Researcher: The target is the toxin YoeB from Enterobacterales, with this sequence: MPFSFDDAAARQNWEKGKSLSVPPAGMRKYHDWRRYVLGGRTPADAARLTGDMNYEQLRGNGNLYSVRLTQQHRVLFSVEGMTVKVLEIGGHY

The starting nanobody, numbered sequentially along its chain, is: QVQLVESGGGLVQAGGSLRLSCAASGSNLRLDDAGWYRQAPGKQRELVAAIPFFDFIEYADSVKGRFTLSRDNAKNTVYLQMNSLKPEDTAVYYCNVEGQRAYWGQGTQVTVSS

The predicted pose of the binder on its target:
């Protein structure tokens, strides 16, 4: 069963202009990663296929993960069953 | 139950124009991350154009400057304006919407005669 992708929080941040601070190359990585996940890859495999995303599980919270968009920006997400739930696009490291 | 219905395909002479439409039918599907792919006989399906929920539009190099992707969220419809058509653009064109899952239309044939 492929993962589903829930980025409702990210869309709210986009409306507030937060995602606009991420350079186009970073948003391209987000789009590519999302496309791989929707195409049937795990979020980890999608990050590997997109490249240079430094997929990691965050310390102190076993259900919280990040992938890198730029040197300064990341995606914060959780994995809830078979759903990738995107919490923030463009957060600082 | 979500369905994507493509329309606007057909036969056109080289240099002509077509406008493809993709309407979402069913409840509440948003076209926030939509696009068009195409597949010619004997070739792999390729991305033509995509409009993600953020502001930049992705185009295949072969269609840049000739095709324009747009979206009307009020009508739940995505459009592909195809100008300066070439025989190489002949393919089945598929609408794609990427909500929580990926959705695909059944395709509409575009044939460009020389």
């Amino acid at each position: 069963m492929p993962f589903s992708f829930d980025d409702a929080a990210a869309r709210q941040n986009w409306e507030k202009g937060k995602s606009l601070s991420v350079p186009p190359a970073g948003m391209r990585k987000y789009h590519d990663w999302r496309r791989y996940v929707l195409g049937g890859r795990t979020p980890a495999d999608a990050a590997r296929l997109t490249g240079d995303m430094n997929y990691e599980q965050l310390r102190g919270n076993g259900n919280l993960y990040s992938v890198r968009l730029t040197q300064q920006h990341r995606v914060l997400f959780s994995v809830e069953g078979m759903t990738v739930k995107v919490l923030e696009i463009g957060g600082h490291y | 139950q979500v369905q994507l219905v493509e329309s606007g395909g057909g036969l056109v002479q080289a240099g002509g124009s077509l406008r493809l439409s993709c309407a979402a039918s069913g409840s509440n599907l948003r076209l926030d991350d939509a696009g068009w792919y195409r597949q010619a006989p004997g070739k792999q399906r390729e991305l033509v154009a995509a409009i993600p929920f953020f502001d930049f539009i992705e185009y295949a190099d072969s269609v840049k400057g000739r095709f324009t992707l747009s979206r009307d969220n009020a009508k739940n419809t995505v459009y592909l304006q195809m100008n300066s058509l070439k025989p190489e653009d002949t393919a089945v064109y598929y609408c794609n919407v990427e909500g929580q899952r990926a959705y695909w239309g059944q395709g509409t044939q575009v044939t460009v005669s020389s």

Modeller: All the structures and effects discussed here come from a structural model, so they are plausible predictions that no measurement has confirmed.

Researcher: What happens with D33N in CDR1 and F56L in CDR2?

Modeller: The pair is predicted to be neutral, so the starting design remains the current lead. The binder's Asp33 forms a salt bridge with the target's Arg34, whereas uncharged Asn only grazes that arginine, Arg11 and His31. The binder's Glu98 also loses its hydrogen bond to the Arg34 backbone. Leu56 rests against the target's Arg28, as Phe did. The contacts don't explain why the losses cost so little.

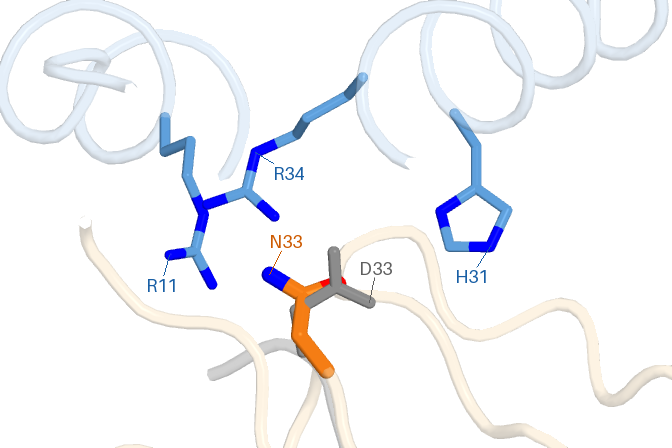
D33N beside the target's Arg11, His31 and Arg34, with the old side chain in gray, the new one in orange and target residues in blue. These views use one predicted model apiece and draw its polar contacts as dashes; the text goes by what most predictions agree on, which may be fewer bonds.

Researcher: And E98D with G99R, both in CDR3?

Modeller: Predicted binding is weaker. In the current lead, Glu98 pairs with the target's Arg34 and lies against Leu38, and both Glu98 and Gly99 make backbone hydrogen bonds with Arg34. The variant has no reliable pose, but shorter Asp may reach less well, and Arg would bring positive charge close to Arg34.

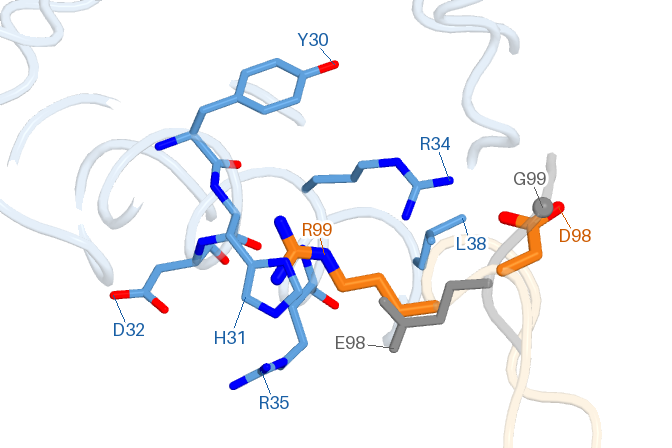
E98D and G99R laid onto the earlier design's pose, near the target's Arg34, Arg35 and Leu38.

Researcher: What do P52Y and F54D do in CDR2?

Modeller: Predicted affinity increases greatly, and this design becomes the current lead. Tyr52 keeps proline's contact with the target's His31 and adds a hydrogen bond to Arg35. Phe54 lay against the target's Trp14, Met27 and His31; Asp still touches Trp14 and now hydrogen-bonds to His31. The binder's Phe53 also gains contact with the target's His31, and Gln100 with its Asp6. Polar partners plausibly suit this helical face, rich in basic residues, though neither change can take the credit alone.

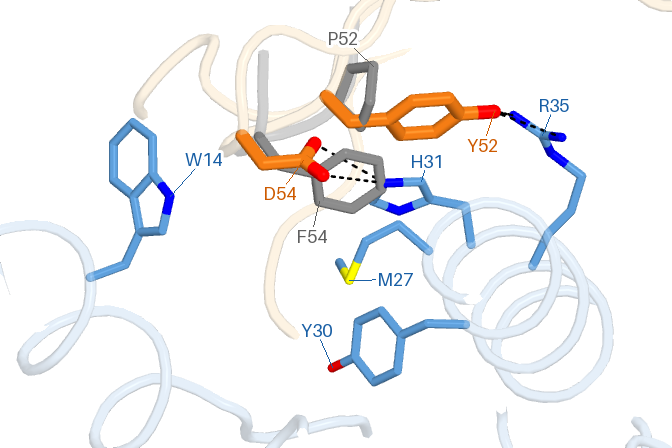
F54D and P52Y with the target's Trp14, Met27, His31 and Arg35.

Researcher: How about D33E with G99K?

Modeller: That design ranks lower. Glu33 preserves the salt bridges that Asp now makes with the target's Arg11 and Arg34, and Lys99 keeps the backbone hydrogen bond with Arg34. The binder's Asp32 even gains a salt bridge to Arg11. The contacts don't account for the drop, though lysine may be unwelcome beside an arginine.

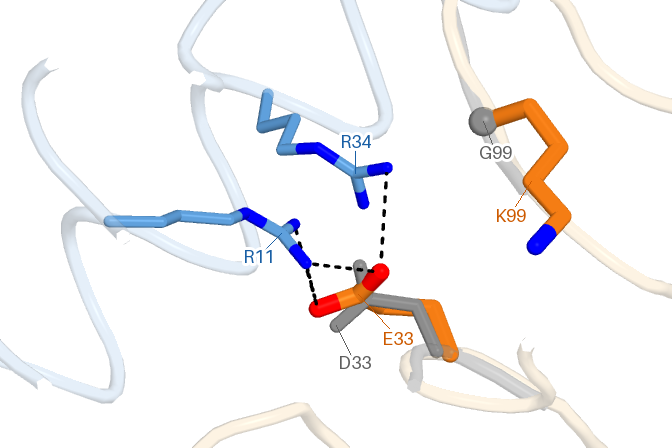
D33E and G99K with the target's Arg11 and Arg34.

Researcher: Suppose we combine F53G in CDR2 with Q100K in CDR3.

Modeller: The modelled interaction gets much weaker, leaving no dependable pose. The binder's Phe53 normally nestles among the target's Arg11, Trp14, Tyr30 and His31, and glycine has no side chain to fill that space. Gln100 touches the target's Phe5 and Asp6, with a backbone-to-backbone hydrogen bond to Phe5. Losing the ring is the likelier cause, but lysine may contribute.

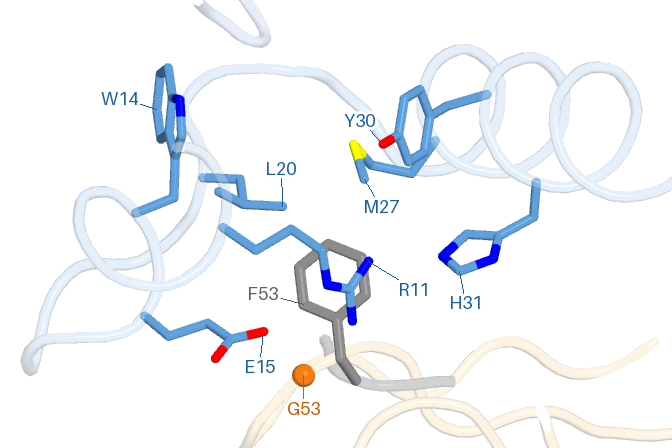
F53G among target residues including Arg11, Trp14, Tyr30 and His31.

Researcher: What about F53Y together with D54I?

Modeller: This is predicted to be strongly deleterious, and the model cannot place the binder with confidence. Tyr retains the ring at position 53 but adds a hydroxyl, which may not fit between the target's side chains. Ile cannot replace the hydrogen bond from the binder's Asp54 to the target's His31. Either could be responsible.

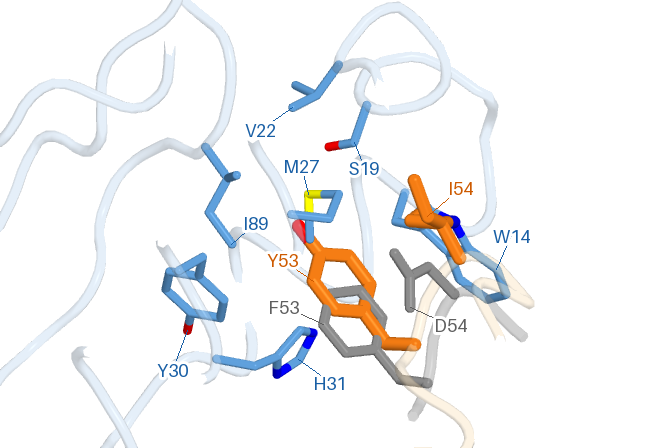
F53Y and D54I near the target's Trp14, Met27, Tyr30 and His31.

Researcher: Where do Y52V and Q100M leave us?

Modeller: Predicted affinity decreases. Val52 still touches the target's His31 but cannot make tyrosine's hydrogen bond to Arg35, and the binder's Asp54 loses contact with Trp14. Met100 keeps glutamine's contacts, including the backbone bond to the target's Phe5, and adds Ser4. Since the losses lie in CDR2, valine is the more probable cause.

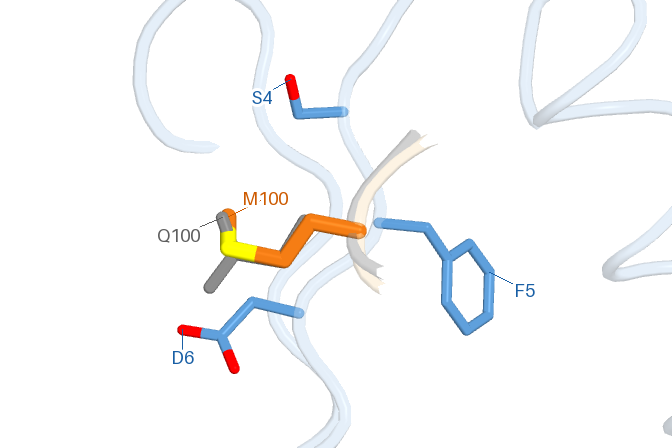
Q100M with the target's Ser4, Phe5 and Asp6.

Researcher: And F56M in CDR2 with R101I in CDR3?

Modeller: Predicted binding is stronger, and both changes enter the current lead. Phe56 lay against the target's Arg28 and His31, while flexible Met settles along Pro24, Met27 and Arg28, a largely nonpolar surface. Arg101 only brushed the target's Ser4 and Leu38, whereas Ile sits against Ser4. Better packing at either site could explain the gain, as could removing a positive charge near a basic surface.

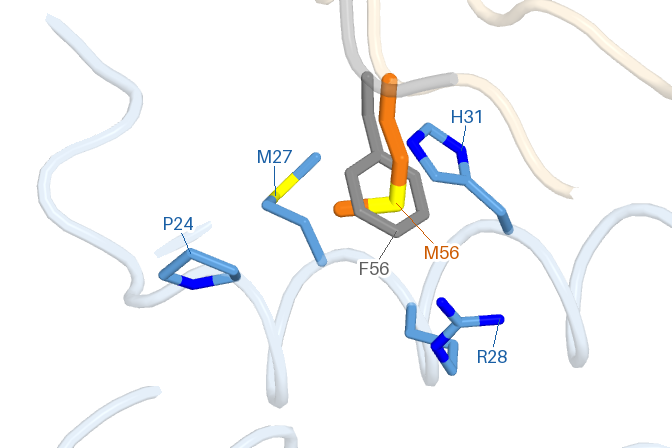
F56M with the target's Pro24, Met27, Arg28 and His31.

Researcher: What is the effect of Y52K plus F53L?

Modeller: The design ranks far lower and has no trustworthy pose. Lys would replace the binder's Tyr52, a hydrogen-bond partner for the target's Arg35, with a like charge. Leu is hydrophobic but smaller than Phe53, and may fill the space among the target's Trp14, Met27, Tyr30 and His31 less well.

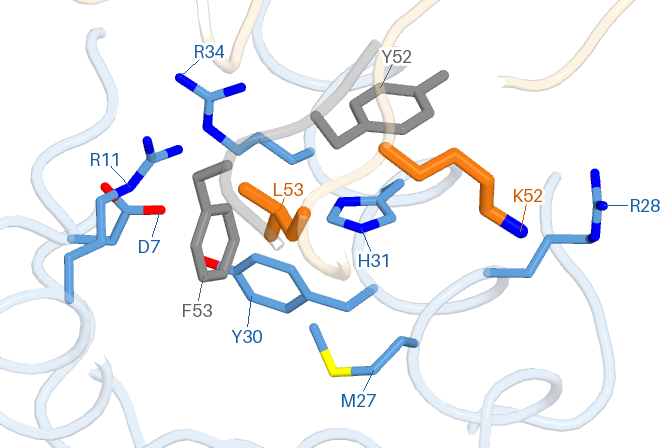
F53L and Y52K laid onto the earlier design's pose, near the target's Arg11, Met27, Tyr30 and His31.

Researcher: How does D54F fare alongside Q100G?

Modeller: Predicted affinity falls sharply, and the pose becomes uncertain. Phe54 cannot offer aspartate's hydrogen bond to the target's His31. The starting design accommodated Phe here, but with Pro at 52, so the surroundings may matter. Gly100 also removes the side chain that lies on the target's Phe5 and Asp6, and could loosen CDR3.

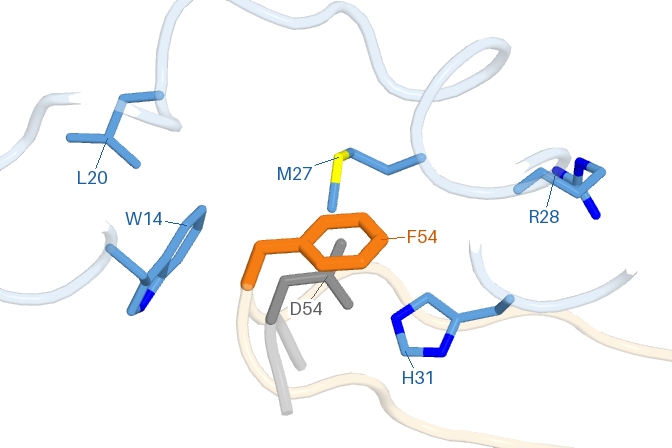
D54F with the target's Trp14, Leu20, Met27, Arg28 and His31.

Researcher: And D54S with G99T?

Modeller: The pair is predicted to be deleterious. Ser54 keeps the hydrogen bond to the target's His31 but loses aspartate's contact with Trp14, and the binder's Phe53 no longer touches Met27. Thr99 retains the backbone bond with the target's Arg34. A hydrogen bond alone may be insufficient at 54, or threonine may strain the loop.

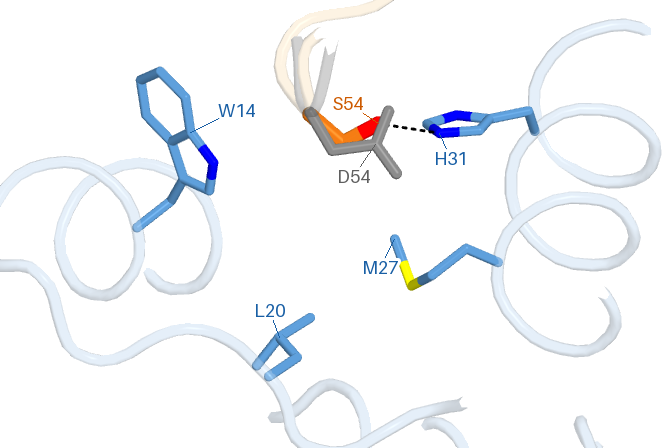
D54S with the target's Trp14, Leu20, Met27 and His31.

Researcher: What comes of F53H and G99S?

Modeller: Predicted binding is much weaker. His53 still touches the target's Arg11 and Trp14, but loses phenylalanine's contacts with Met27, Tyr30 and His31. Ser99 preserves the backbone bond with the target's Arg34. That points toward position 53, where a smaller, polar ring seems a poor substitute, although serine's share is unknown.

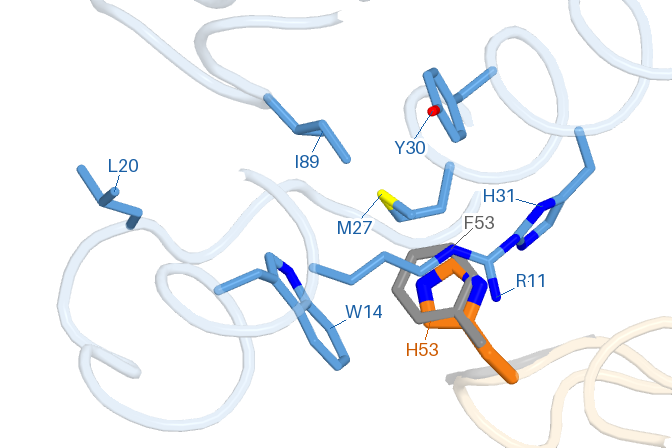
F53H among target residues including Arg11, Trp14, Met27, Tyr30 and His31.

Researcher: How does M56F with Q100T compare?

Modeller: It ranks lower than the current lead. Phe56 returns to the target's Arg28 and His31, giving up methionine's contacts with Pro24 and Met27. Thr100 holds the backbone bond and packing with the target's Phe5, but loses Asp6. Both results fit a preference for long, flexible side chains at these positions.

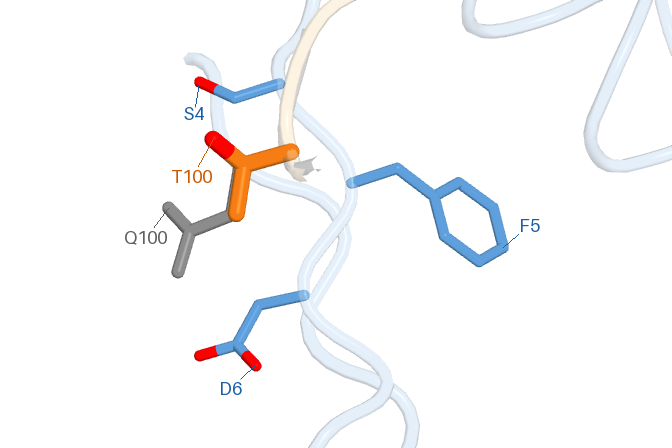
Q100T with the target's Ser4, Phe5 and Asp6.

Researcher: What about N28T in CDR1 combined with Q100M?

Modeller: The modelled interaction gets stronger, making this the current lead. Neither Asn nor Thr at binder position 28 has a lasting contact with the target. Met100 keeps the backbone bond to the target's Phe5 and the contact with Asp6, though it packs less on Phe5. Meanwhile the binder's Phe53 gains a backbone hydrogen bond with the target's Trp14 and loses contact with Tyr30. These shifts don't clearly explain the gain, but it supports the idea that valine caused the earlier drop with Y52V and Q100M.

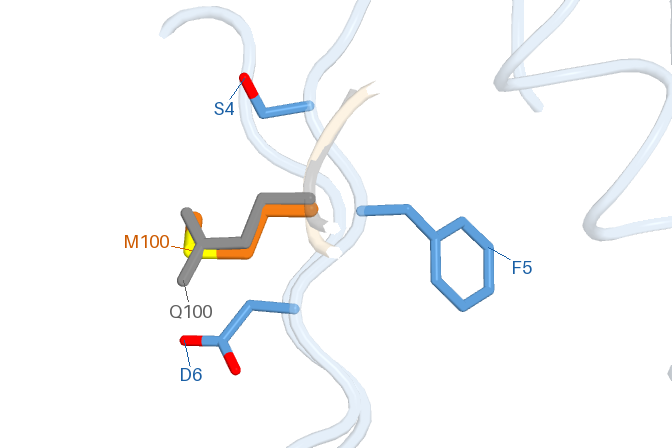
Q100M beside the target's Ser4, Phe5 and Asp6.

Researcher: And D33E paired with Y52E?

Modeller: Predicted affinity decreases greatly, with no convincing pose. The binder's Asp33 bridges the target's Arg11 and Arg34, and Glu kept those bridges earlier, though in a design that also ranked lower. Glu52 might seem a natural partner for the target's Arg35, but it lacks the ring that tyrosine lays against His31. Extra negative charge is apparently not enough.

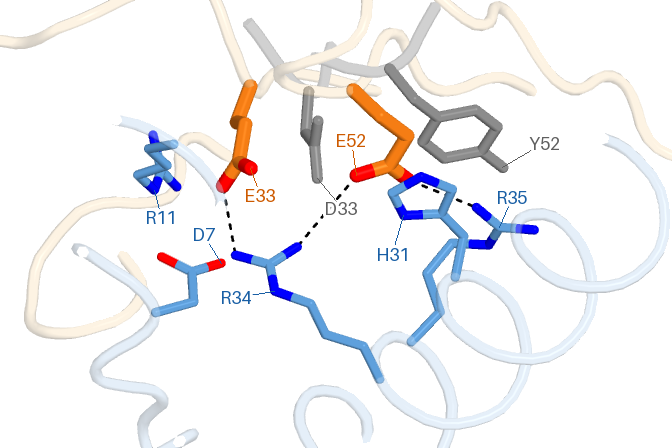
D33E and Y52E with the target's Asp7, Arg11, His31, Arg34 and Arg35.

Researcher: What do Y52F and G99N do?

Modeller: Together they are predicted to be deleterious. Phe52 stays against the target's His31 but, without the hydroxyl, loses the hydrogen bond to Arg35. Asn99 keeps the backbone bond with the target's Arg34, and the binder's Met100 gains packing on Phe5. The missing hydroxyl is a reasonable explanation, but every design that replaces Gly99 also ranks lower.

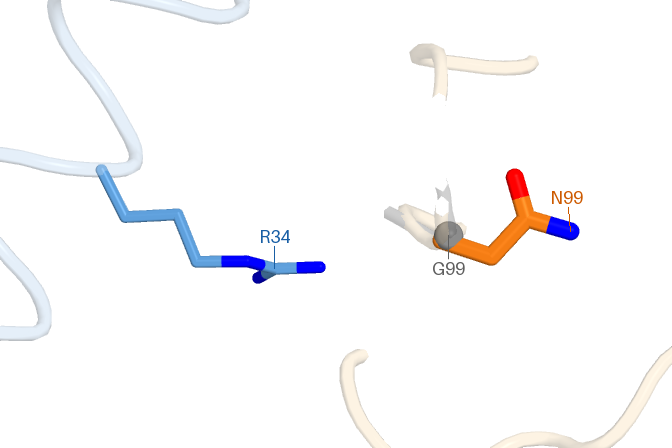
G99N beside the target's Arg34.

Researcher: Which design is best overall?

Modeller: The one carrying N28T, P52Y, F54D, F56M, Q100M and R101I. It ranks far above the start and has a confidently predicted interface.

Its sequence is: QVQLVESGGGLVQAGGSLRLSCAASGSTLRLDDAGWYRQAPGKQRELVAAIYFDDMIEYADSVKGRFTLSRDNAKNTVYLQMNSLKPEDTAVYYCNVEGMIAYWGQGTQVTVSS

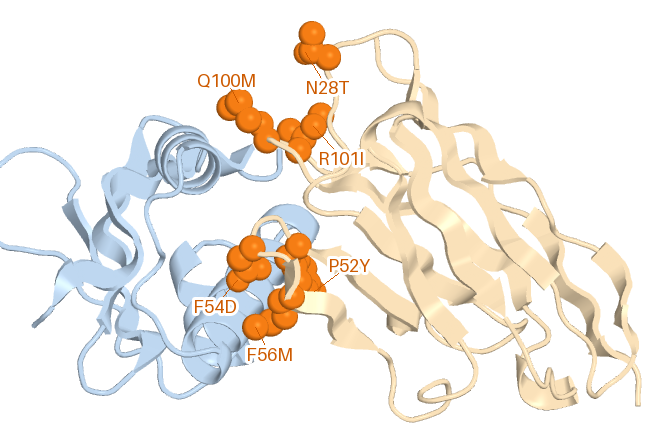
The whole final complex, with the target in pale blue, the binder in pale orange and side chains that differ from the start as orange spheres.

Researcher: So what does YoeB want from a binder?

Modeller: The predictions favor a hydrophobic anchor surrounded by polar partners. In CDR2, that means Phe53 among the target's Arg11, Trp14, Leu20, Met27 and His31. Beside it, Tyr52 supplies a ring for the target's His31 and a hydroxyl for Arg35, Asp54 hydrogen-bonds to His31, and flexible Met56 covers Pro24, Met27 and Arg28.

Charged residues border this core. The binder's Asp33 pairs with the target's Arg11 and Arg34, its Glu58 with Arg35, and its Arg30 with Glu15, although a design lacking Asp33 shows no clear penalty. Possible repulsions remain between the binder's Asp32 and the target's Glu15, and between the binder's Glu58 and the target's Asp32.

In CDR3, the predictions favor Glu98 and Gly99 for backbone bonds with the target's Arg34, and a long, uncharged residue at 100 whose backbone pairs with Phe5. They discourage replacing Tyr52, Phe53 or Asp54, adding a side chain at 99, or putting positive charge near the target's arginines. Because the changes all come in pairs, these preferences are inferred from patterns across designs.